Mutating a nanobody against a bacterial LAGLIDADG homing endonuclease domain

The target is a bacterial homing endonuclease LAGLIDADG domain-containing protein, possibly one domain of it: MTVLKKGKFKKRARRRPSVPGKEVNMLHPEYITGFCDGEASFSVTLSPRKKLWEVRPSFSVSQNKTSKGVLFQVKDFFGCGYIRPSLKDNTYKYEVRSLKDLTLKIVPHFEKYPLKTEKRKNFEGLRDIVNIMHRSEHLNPKGLKEIFRLMEKINPGSKKIYDRKRLRELMNV

The starting binder is a nanobody, numbered sequentially along its chain: DVQLQASGGGSVQAGGSLRLSCVASQNIFSLNTMGWYRQVPGSQRERVALIGDRVTYYAGSVEGRFTISRDNAKNSIYLQMNNLKPEDSAVYYCRASLRVYYWGQGTQVTVSS

Here is the predicted structure of the unmutated complex.
């Protein structure tokens, strides 16, 4: 068991409080998926840069100030990402933006423990984009065009926001 | 594995202060989160304060009175406990996260009326 082992009411009693030790007491993988079905966001945005577009995939969970403790448990479970305040809505946000962490930690989790709501399609879009980026195929026009197509799974209507200006720039790469 | 050594507990009158220390056996930059938990006999261990990279968490019962901090050079975290109350009496445990949780030995805090 490399993740949290299921505990019974007596699991705490197996390790005396005064004895140093190692304890697998992280959230269960199925609990993480269920929590994320309700609370997570899977997003991809494009940011213009001097000579290219930067593709920015993100997995995040937001909680209000009084509930931010669970964000530390989610972060501990994945072993990556950051928690930061969002001043505009008085919330805290756990976020993973690293391609390495998305590829190695986020995507494999939700493939093994699938989401059960419409959010599954959002995840699948993110996963496919992350896989394109992992293969470095987003650095050419064909791969970037495929990413545009996939963004509709994540953000319906996203093509409207990027169509006028950004498609012209993509054809120049 | 991570080894954690907690210290700084003791007896104090209500309204007093104590500072707990926890030293880790490795660079705390490599750990995911660290924090303090406490337990009274017969109860579950409860979360008191957590420190991540840039954000802290406090249980409602201690917010404003307790401050968690870290010193990366000394591989340590601290819990400054001010305006202590009898209900703060407990065994305090340091915890670190690196793929699993690692616990230190407890340090007793006793607050007299």
């Amino acid at each position: 068991m490399t993740v949290l082992k299921k505990g019974k009411f007596k699991k705490r009693a197996r390790r005396r409080p005064s004895v140093p030790g190692k304890e697998v007491n992280m959230l269960h993988p199925e609990y993480i998926t269920g929590f994320c079905d309700g609370e997570a966001s899977f997003s991809v945005t494009l940011s213009p840069r001097k000579k290219l577009w930067e593709v920015r995939p993100s997995f995040s969970v937001s909680q209000n100030k009084t509930s931010k403790g669970v964000l530390f448990q989610v972060k501990d479970f994945f072993g990556c990402g950051y928690i930061r305040p969002s001043l505009k809505d008085n919330t805290y946000k756990y976020e993973v933006r690293s391609l390495k962490d998305l590829t190695l930690k986020i995507v494999p989790h939700f493939e093994k423990y699938p989401l059960k709501t419409e959010k599954r399609k959002n995840f699948e879009g993110l996963r496919d984009i992350v896989n394109i980026m992992h293969r470095s195929e987003h650095l050419n026009p064909k791969g970037l065009k495929e990413i545009f197509r996939l963004m509709e799974k994540i953000n319906p209507g996203s093509k409207k926001i990027y169509d006028r200006k950004r498609l012209r720039e993509l054809m120049n790469v | 594995d991570v080894q954690l050594q907690a210290s700084g507990g003791g007896s104090v009158q209500a309204g007093g202060s104590l500072r707990l220390s926890c030293v880790a056996s490795q660079n705390i930059f490599s750990l995911n989160t660290m924090g303090w938990y406490r337990q009274v006999p017969g109860s579950q261990r409860e979360r008191v304060a957590l420190i991540g990279d840039r954000v802290t968490y406090y249980a409602g019962s201690v917010e404003g009175r307790f401050t968690i901090s870290r010193d990366n050079a000394k591989n340590s975290i601290y819990l400054q406990m001010n305006n202590l109350k009898p209900e703060d009496s407990a065994v305090y445990y340091c915890r670190a996260s690196l793929r699993v949780y690692y616990w230190g030995q407890g340090t007793q805090v006793t607050v007299s009326s």

All structures and binding effects described here come from computed predictions, and none from a laboratory test.

In the first design, N32G with V100R leaves the nanobody a far weaker predicted binder than the starting sequence, which serves as the reference. The binder's N32, in CDR1, hydrogen-bonds to target K75 and D76, while its V100, in CDR3, rests against target K22 and V24. The variant cannot be placed reliably on the target. Glycine removes a hydrogen-bonding amide, and arginine brings positive charge near a lysine, so either mutation could be responsible.

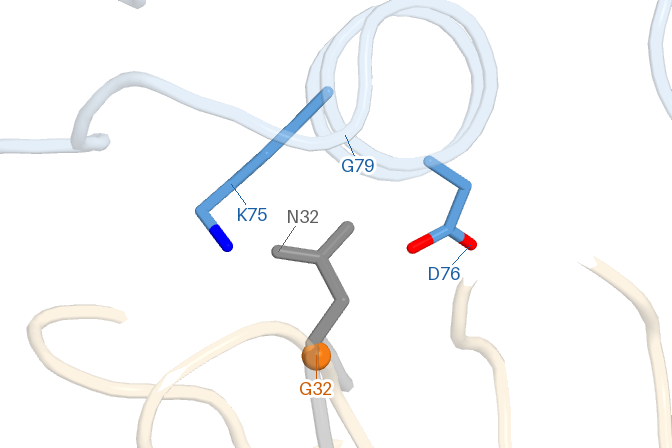
N32G laid onto the earlier pose beside target K75, D76 and G79, with the old side chain gray, the new one orange and target residues blue. These views use one predicted model apiece and draw its polar contacts as dashes; a bond that most other predictions lack is treated as absent in the text.

The G52R variant is predicted to bind far less tightly than the reference. In CDR2, the binder's G52 only grazes F72 on the target helix, and with arginine there the model finds no convincing binding mode. The likely reason is that a long, charged side chain has too little room this close to the helix.

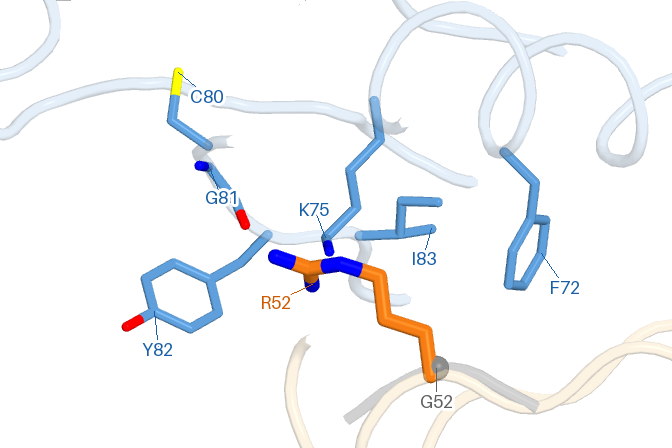
G52R laid onto the earlier pose, with target F72, K75 and C80 through I83.

The next mutation is R95G, and the predicted outcome is a decline. The binder's R95, at the base of CDR3, forms a salt bridge with target D76. Glycine offers neither the charge nor the reach to replace it, and the placement of the binder becomes uncertain. This suggests that the aspartate benefits from a positive partner.

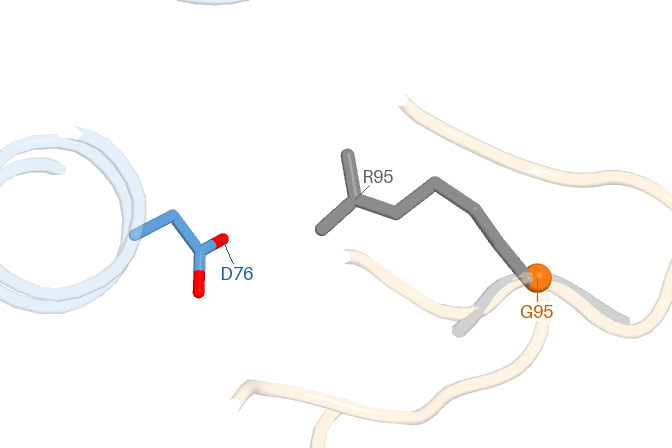
R95G laid onto the earlier pose, with target D76.

V55L makes the nanobody a much weaker binder in the prediction. The binder's V55, in CDR2, nestles among F72 of the target helix and I83, R84 and Y92 of its strands. Leucine is also hydrophobic, but it is longer and branches farther from the backbone, and it yields no dependable complex. The site appears to select for shape as well as hydrophobicity.

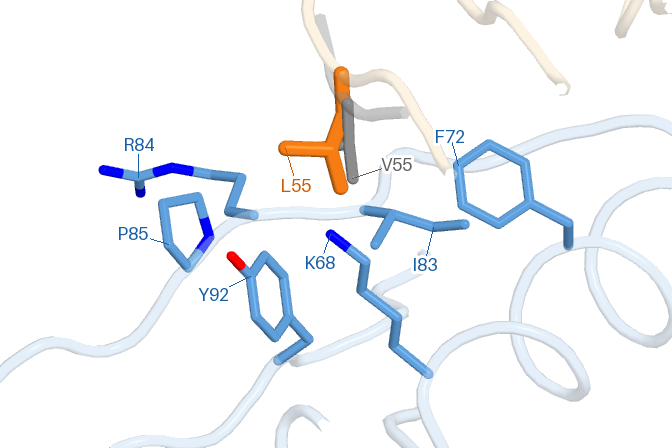
V55L with target K68, F72, I83, R84, P85 and Y92.

The design carrying Y57N and V100Q is predicted to bind more tightly and becomes the new reference. In CDR2, Y57 lies across target K68, G69 and F72, and the smaller asparagine keeps K68 and F72. Q100 gives up the valine's contacts with target K22 and V24 and just brushes M26.

The whole pose shifts too. Binder L31 gains a backbone hydrogen bond to target K75, and binder Y37 and Y101 now touch target V24. Binder D1 loses its salt bridge to target K22, and N32 loses some of its hydrogen bonding to K75. The gain may come from this reseating, and it cannot be assigned to either mutation alone.

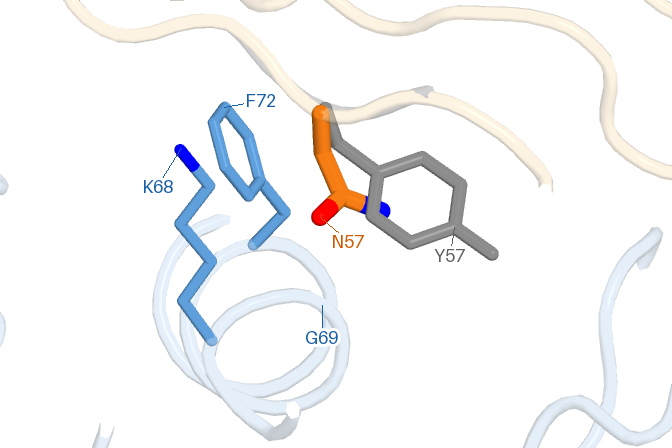
Y57N with target K68, G69 and F72, the old binder laid onto the new pose.

G52Y and V55F are introduced together, with a steep decline in predicted binding. In the reference, G52 sits at the edge of target F72, and V55 contacts K68, F72, I83 and Y92. With both aromatic rings added, no credible pose emerges. Crowding is plausible at either position, in line with the earlier arginine and leucine results.

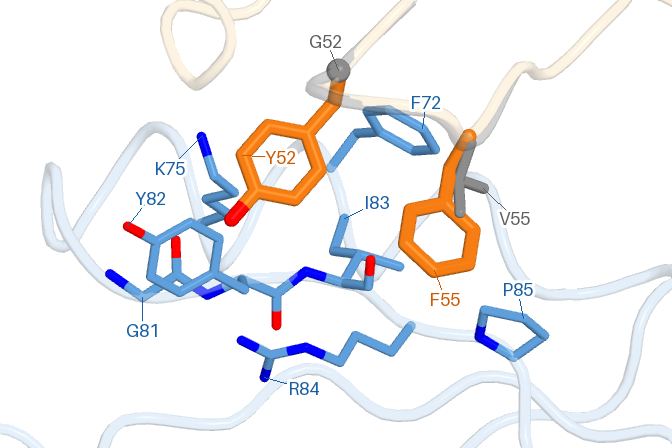
V55F and G52Y laid onto the earlier pose, with target F72, K75 and G81 through P85.

V55T with Y101T leaves a far weaker predicted binder. The binder's Y101, in CDR3, spreads over target V24, N25, M26 and D76 and hydrogen-bonds to D76. Threonine is probably too short to do the same. At position 55 it keeps valine's shape but puts a hydroxyl into largely hydrophobic surroundings. The variant has no trustworthy pose, and the pairing hides which change costs more.

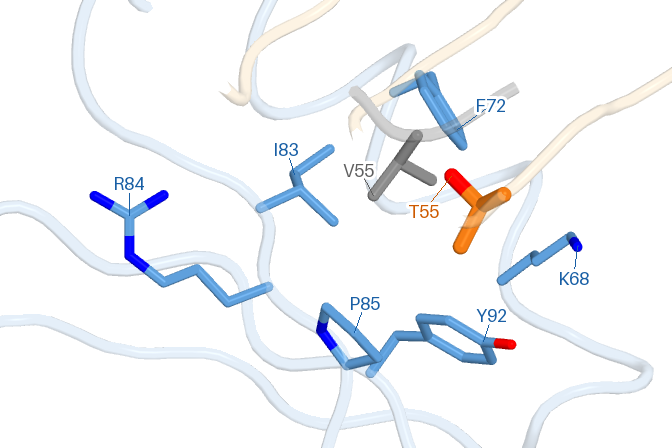
V55T with target K68, F72, I83, R84, P85 and Y92.

The V55I and S97T variant is expected to bind less tightly than the reference. I55 retains target F72, I83 and Y92, trading K68 for P85. In CDR3, the binder's S97 hydrogen-bonds to target D76, whereas T97 touches the aspartate without that bond. Binder Y37 also loses contact with target V24. Each mutation adds only a methyl group, so the decline suggests a close fit at one or both sites.

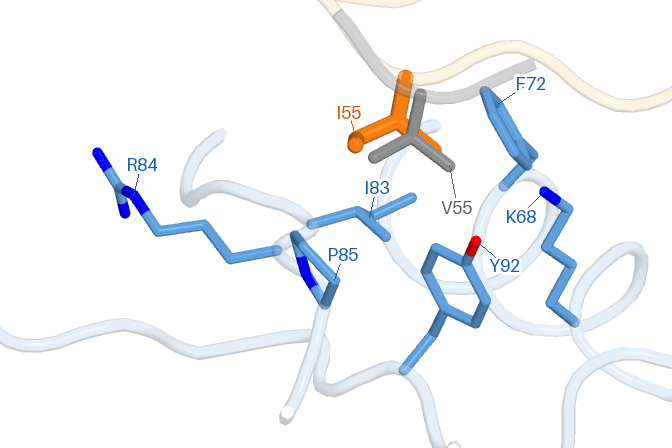
V55I with target K68, F72, I83, R84, P85 and Y92.

The binder next receives R99G, which improves predicted binding and is carried into the reference. This CDR3 position makes only glancing contact with target M26, whether it holds arginine or glycine. The contacts do not explain the gain, though glycine may let the loop turn more comfortably.

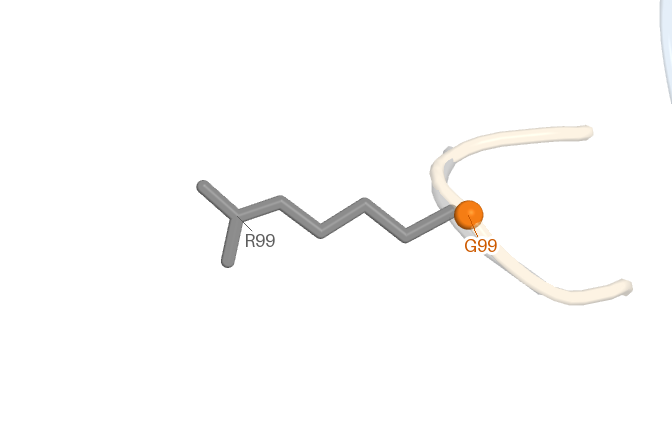
R99G with the old binder laid onto the new pose, and no target residue close enough to be drawn.

L31E with Y101N gives a much weaker binder in the prediction, and its position on the target is unresolved. In the reference, L31 of CDR1 leans on target Y82 and hydrogen-bonds through its backbone to K75. Glutamate could keep a backbone bond but is a poor substitute for the nonpolar contact. Asparagine at 101 can hydrogen-bond, yet lacks the length and broad ring with which tyrosine spans target V24, N25, M26 and D76. Either loss could contribute.

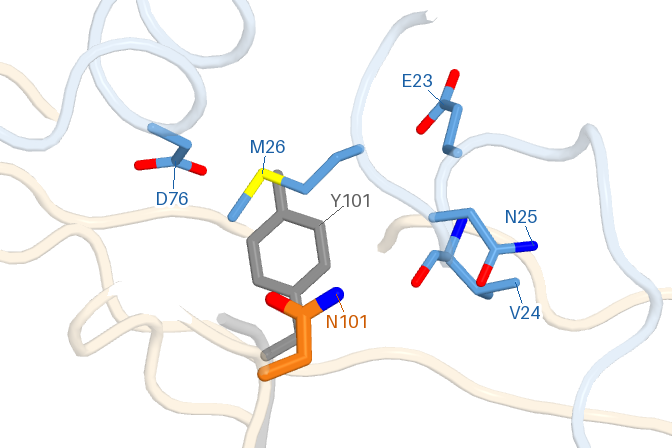
Y101N laid onto the earlier pose, with target E23 through M26 and D76.

The variant with R95L and S97A is modelled as binding far less tightly than the reference. R95 supplies the salt bridge to target D76 and a hydrogen bond to the backbone of target E23, while S97 hydrogen-bonds to D76. Neither leucine nor alanine can make these side-chain bonds, and the model cannot settle on a complex. Surrounding a carboxylate with nonpolar groups probably strips it of water without compensation.

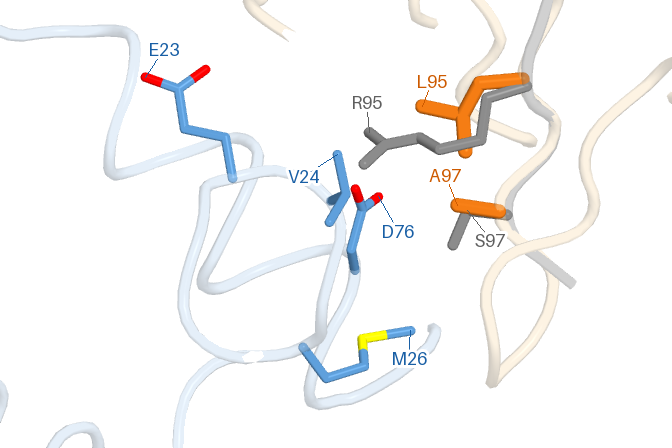
S97A and R95L laid onto the earlier pose, with target E23, V24, M26 and D76.

The mutation T33V brings a decline in predicted binding. In CDR1, the binder's T33 touches target F72 and hydrogen-bonds to D76. Valine has nearly the same shape and contacts F72, K75 and D76, but it has no hydroxyl to donate the bond. This single change points to the hydroxyl as the valuable part of the residue.

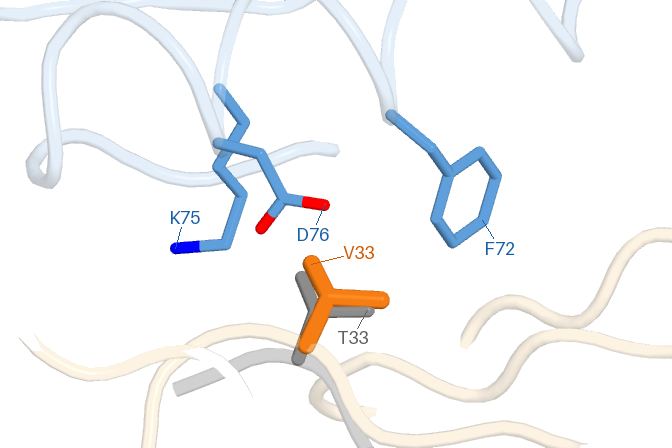
T33V with target F72, K75 and D76.

Y101L leaves the nanobody a far weaker predicted binder. Leucine replaces both the ring that covers target V24 through M26 and the hydroxyl suited to bonding with D76, and no reliable pose remains. Because this mutation is made alone, it shows that losing the tyrosine can be enough for a large decline. A hydrophobic side chain alone apparently does not meet the need.

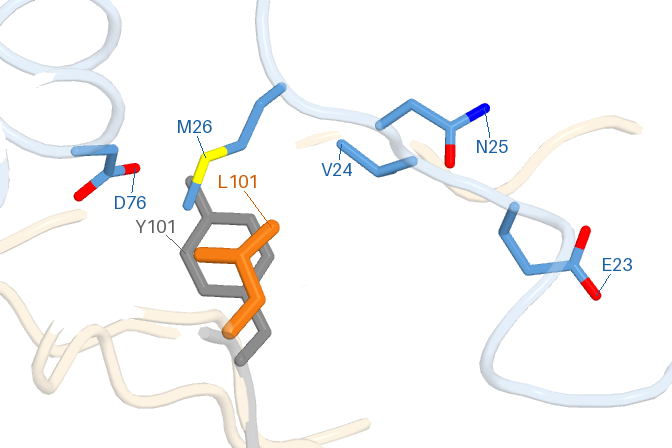
Y101L with target E23 through M26 and D76.

The design combining R54Y and G99Y is predicted to bind far less tightly than the reference. The binder's R54, in CDR2, lies near the like charge of target R84, and G99 skims target M26. Tyrosine at 54 would remove that potential repulsion, yet the variant finds no well-defined placement. The old contacts offer little explanation. Restoring a bulky residue at 99 may hurt, as glycine is preferred to arginine there, but R54Y is not tested separately.

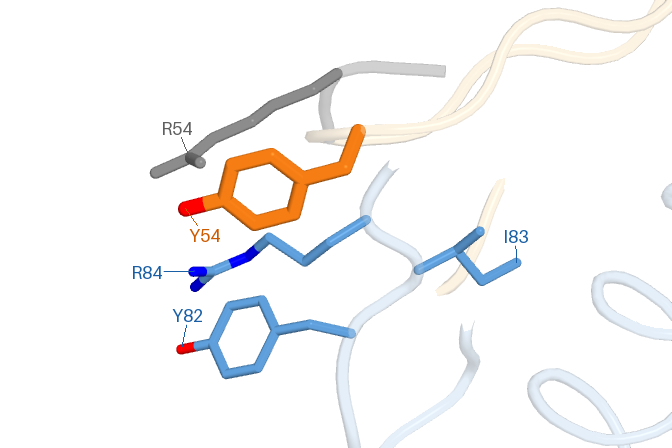
R54Y laid onto the earlier pose, with target Y82, I83 and R84.

T33S and G52A are made together, and the outcome is an improvement in predicted binding, so both enter the reference. S33 keeps the hydrogen bond to target D76 while giving up threonine's contact with F72. A52 sets its methyl group against target F72 and K75, where glycine hardly made contact.

The pose shifts again. Binder N32 now rests against target K75 and hydrogen-bonds to its backbone and to D76, while binder L31 loses its contacts with K75 and Y82. The contributions cannot be separated, but the result fits a need for a hydroxyl at 33 and room for only a small side chain at 52.

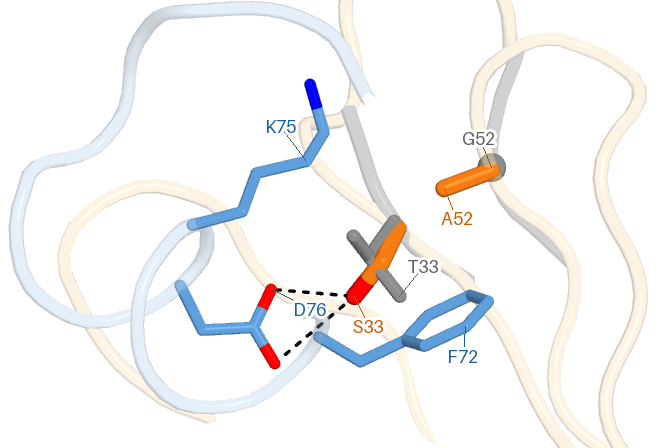
T33S and G52A with target F72, K75 and D76.

N57T leaves the nanobody an about equally good predicted binder, and the reference keeps asparagine. Both residues lie against target K68 and F72, which suggests that either compact polar side chain serves here.

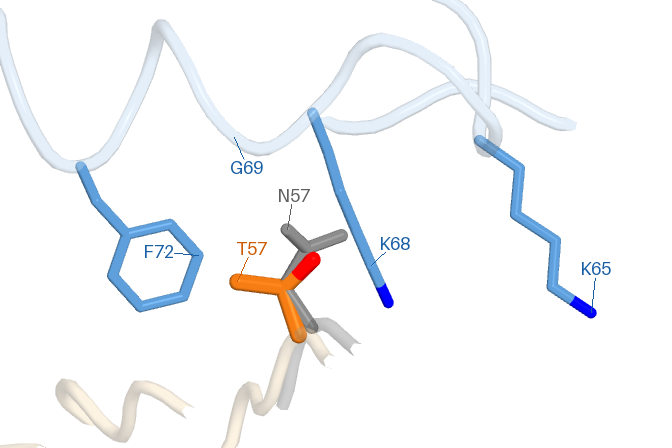
N57T with target K65, K68, G69 and F72.

The best design overall carries T33S, G52A, Y57N, R99G and V100Q. It is predicted to bind far better than the starting nanobody, and its interface is modelled with confidence.

Its sequence is: DVQLQASGGGSVQAGGSLRLSCVASQNIFSLNSMGWYRQVPGSQRERVALIADRVTNYAGSVEGRFTISRDNAKNSIYLQMNNLKPEDSAVYYCRASLGQYYWGQGTQVTVSS

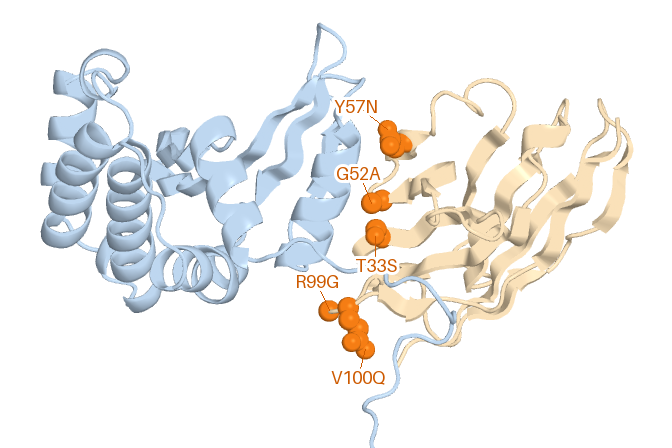
The final complex, with the target pale blue, the binder pale orange and the side chains that differ from the start as orange spheres.

The predictions favor a binder that surrounds target D76 with polar partners: arginine at 95 for the salt bridge, and N32, S33, S97 and Y101 for hydrogen bonds. Tyrosine at 101 also covers target N25 and M26, while framework R45 and W103 contact target V24. Every design that removes one of these bonds to D76 fares worse, though several also carry a second mutation.

Around target F72, the predictions favor a close fit from modest side chains: alanine at 52, valine at 55 and asparagine or threonine at 57, alongside the unchanged L50. Binder D53, also never mutated, forms a salt bridge with target K75 and hydrogen-bonds to the backbone of I83 in the final model. Glycine is the preferred residue among those tried at 99. The changes to avoid are bulky residues at 52, larger substitutes for V55, smaller substitutes for Y101, and nonpolar groups in place of the partners of D76.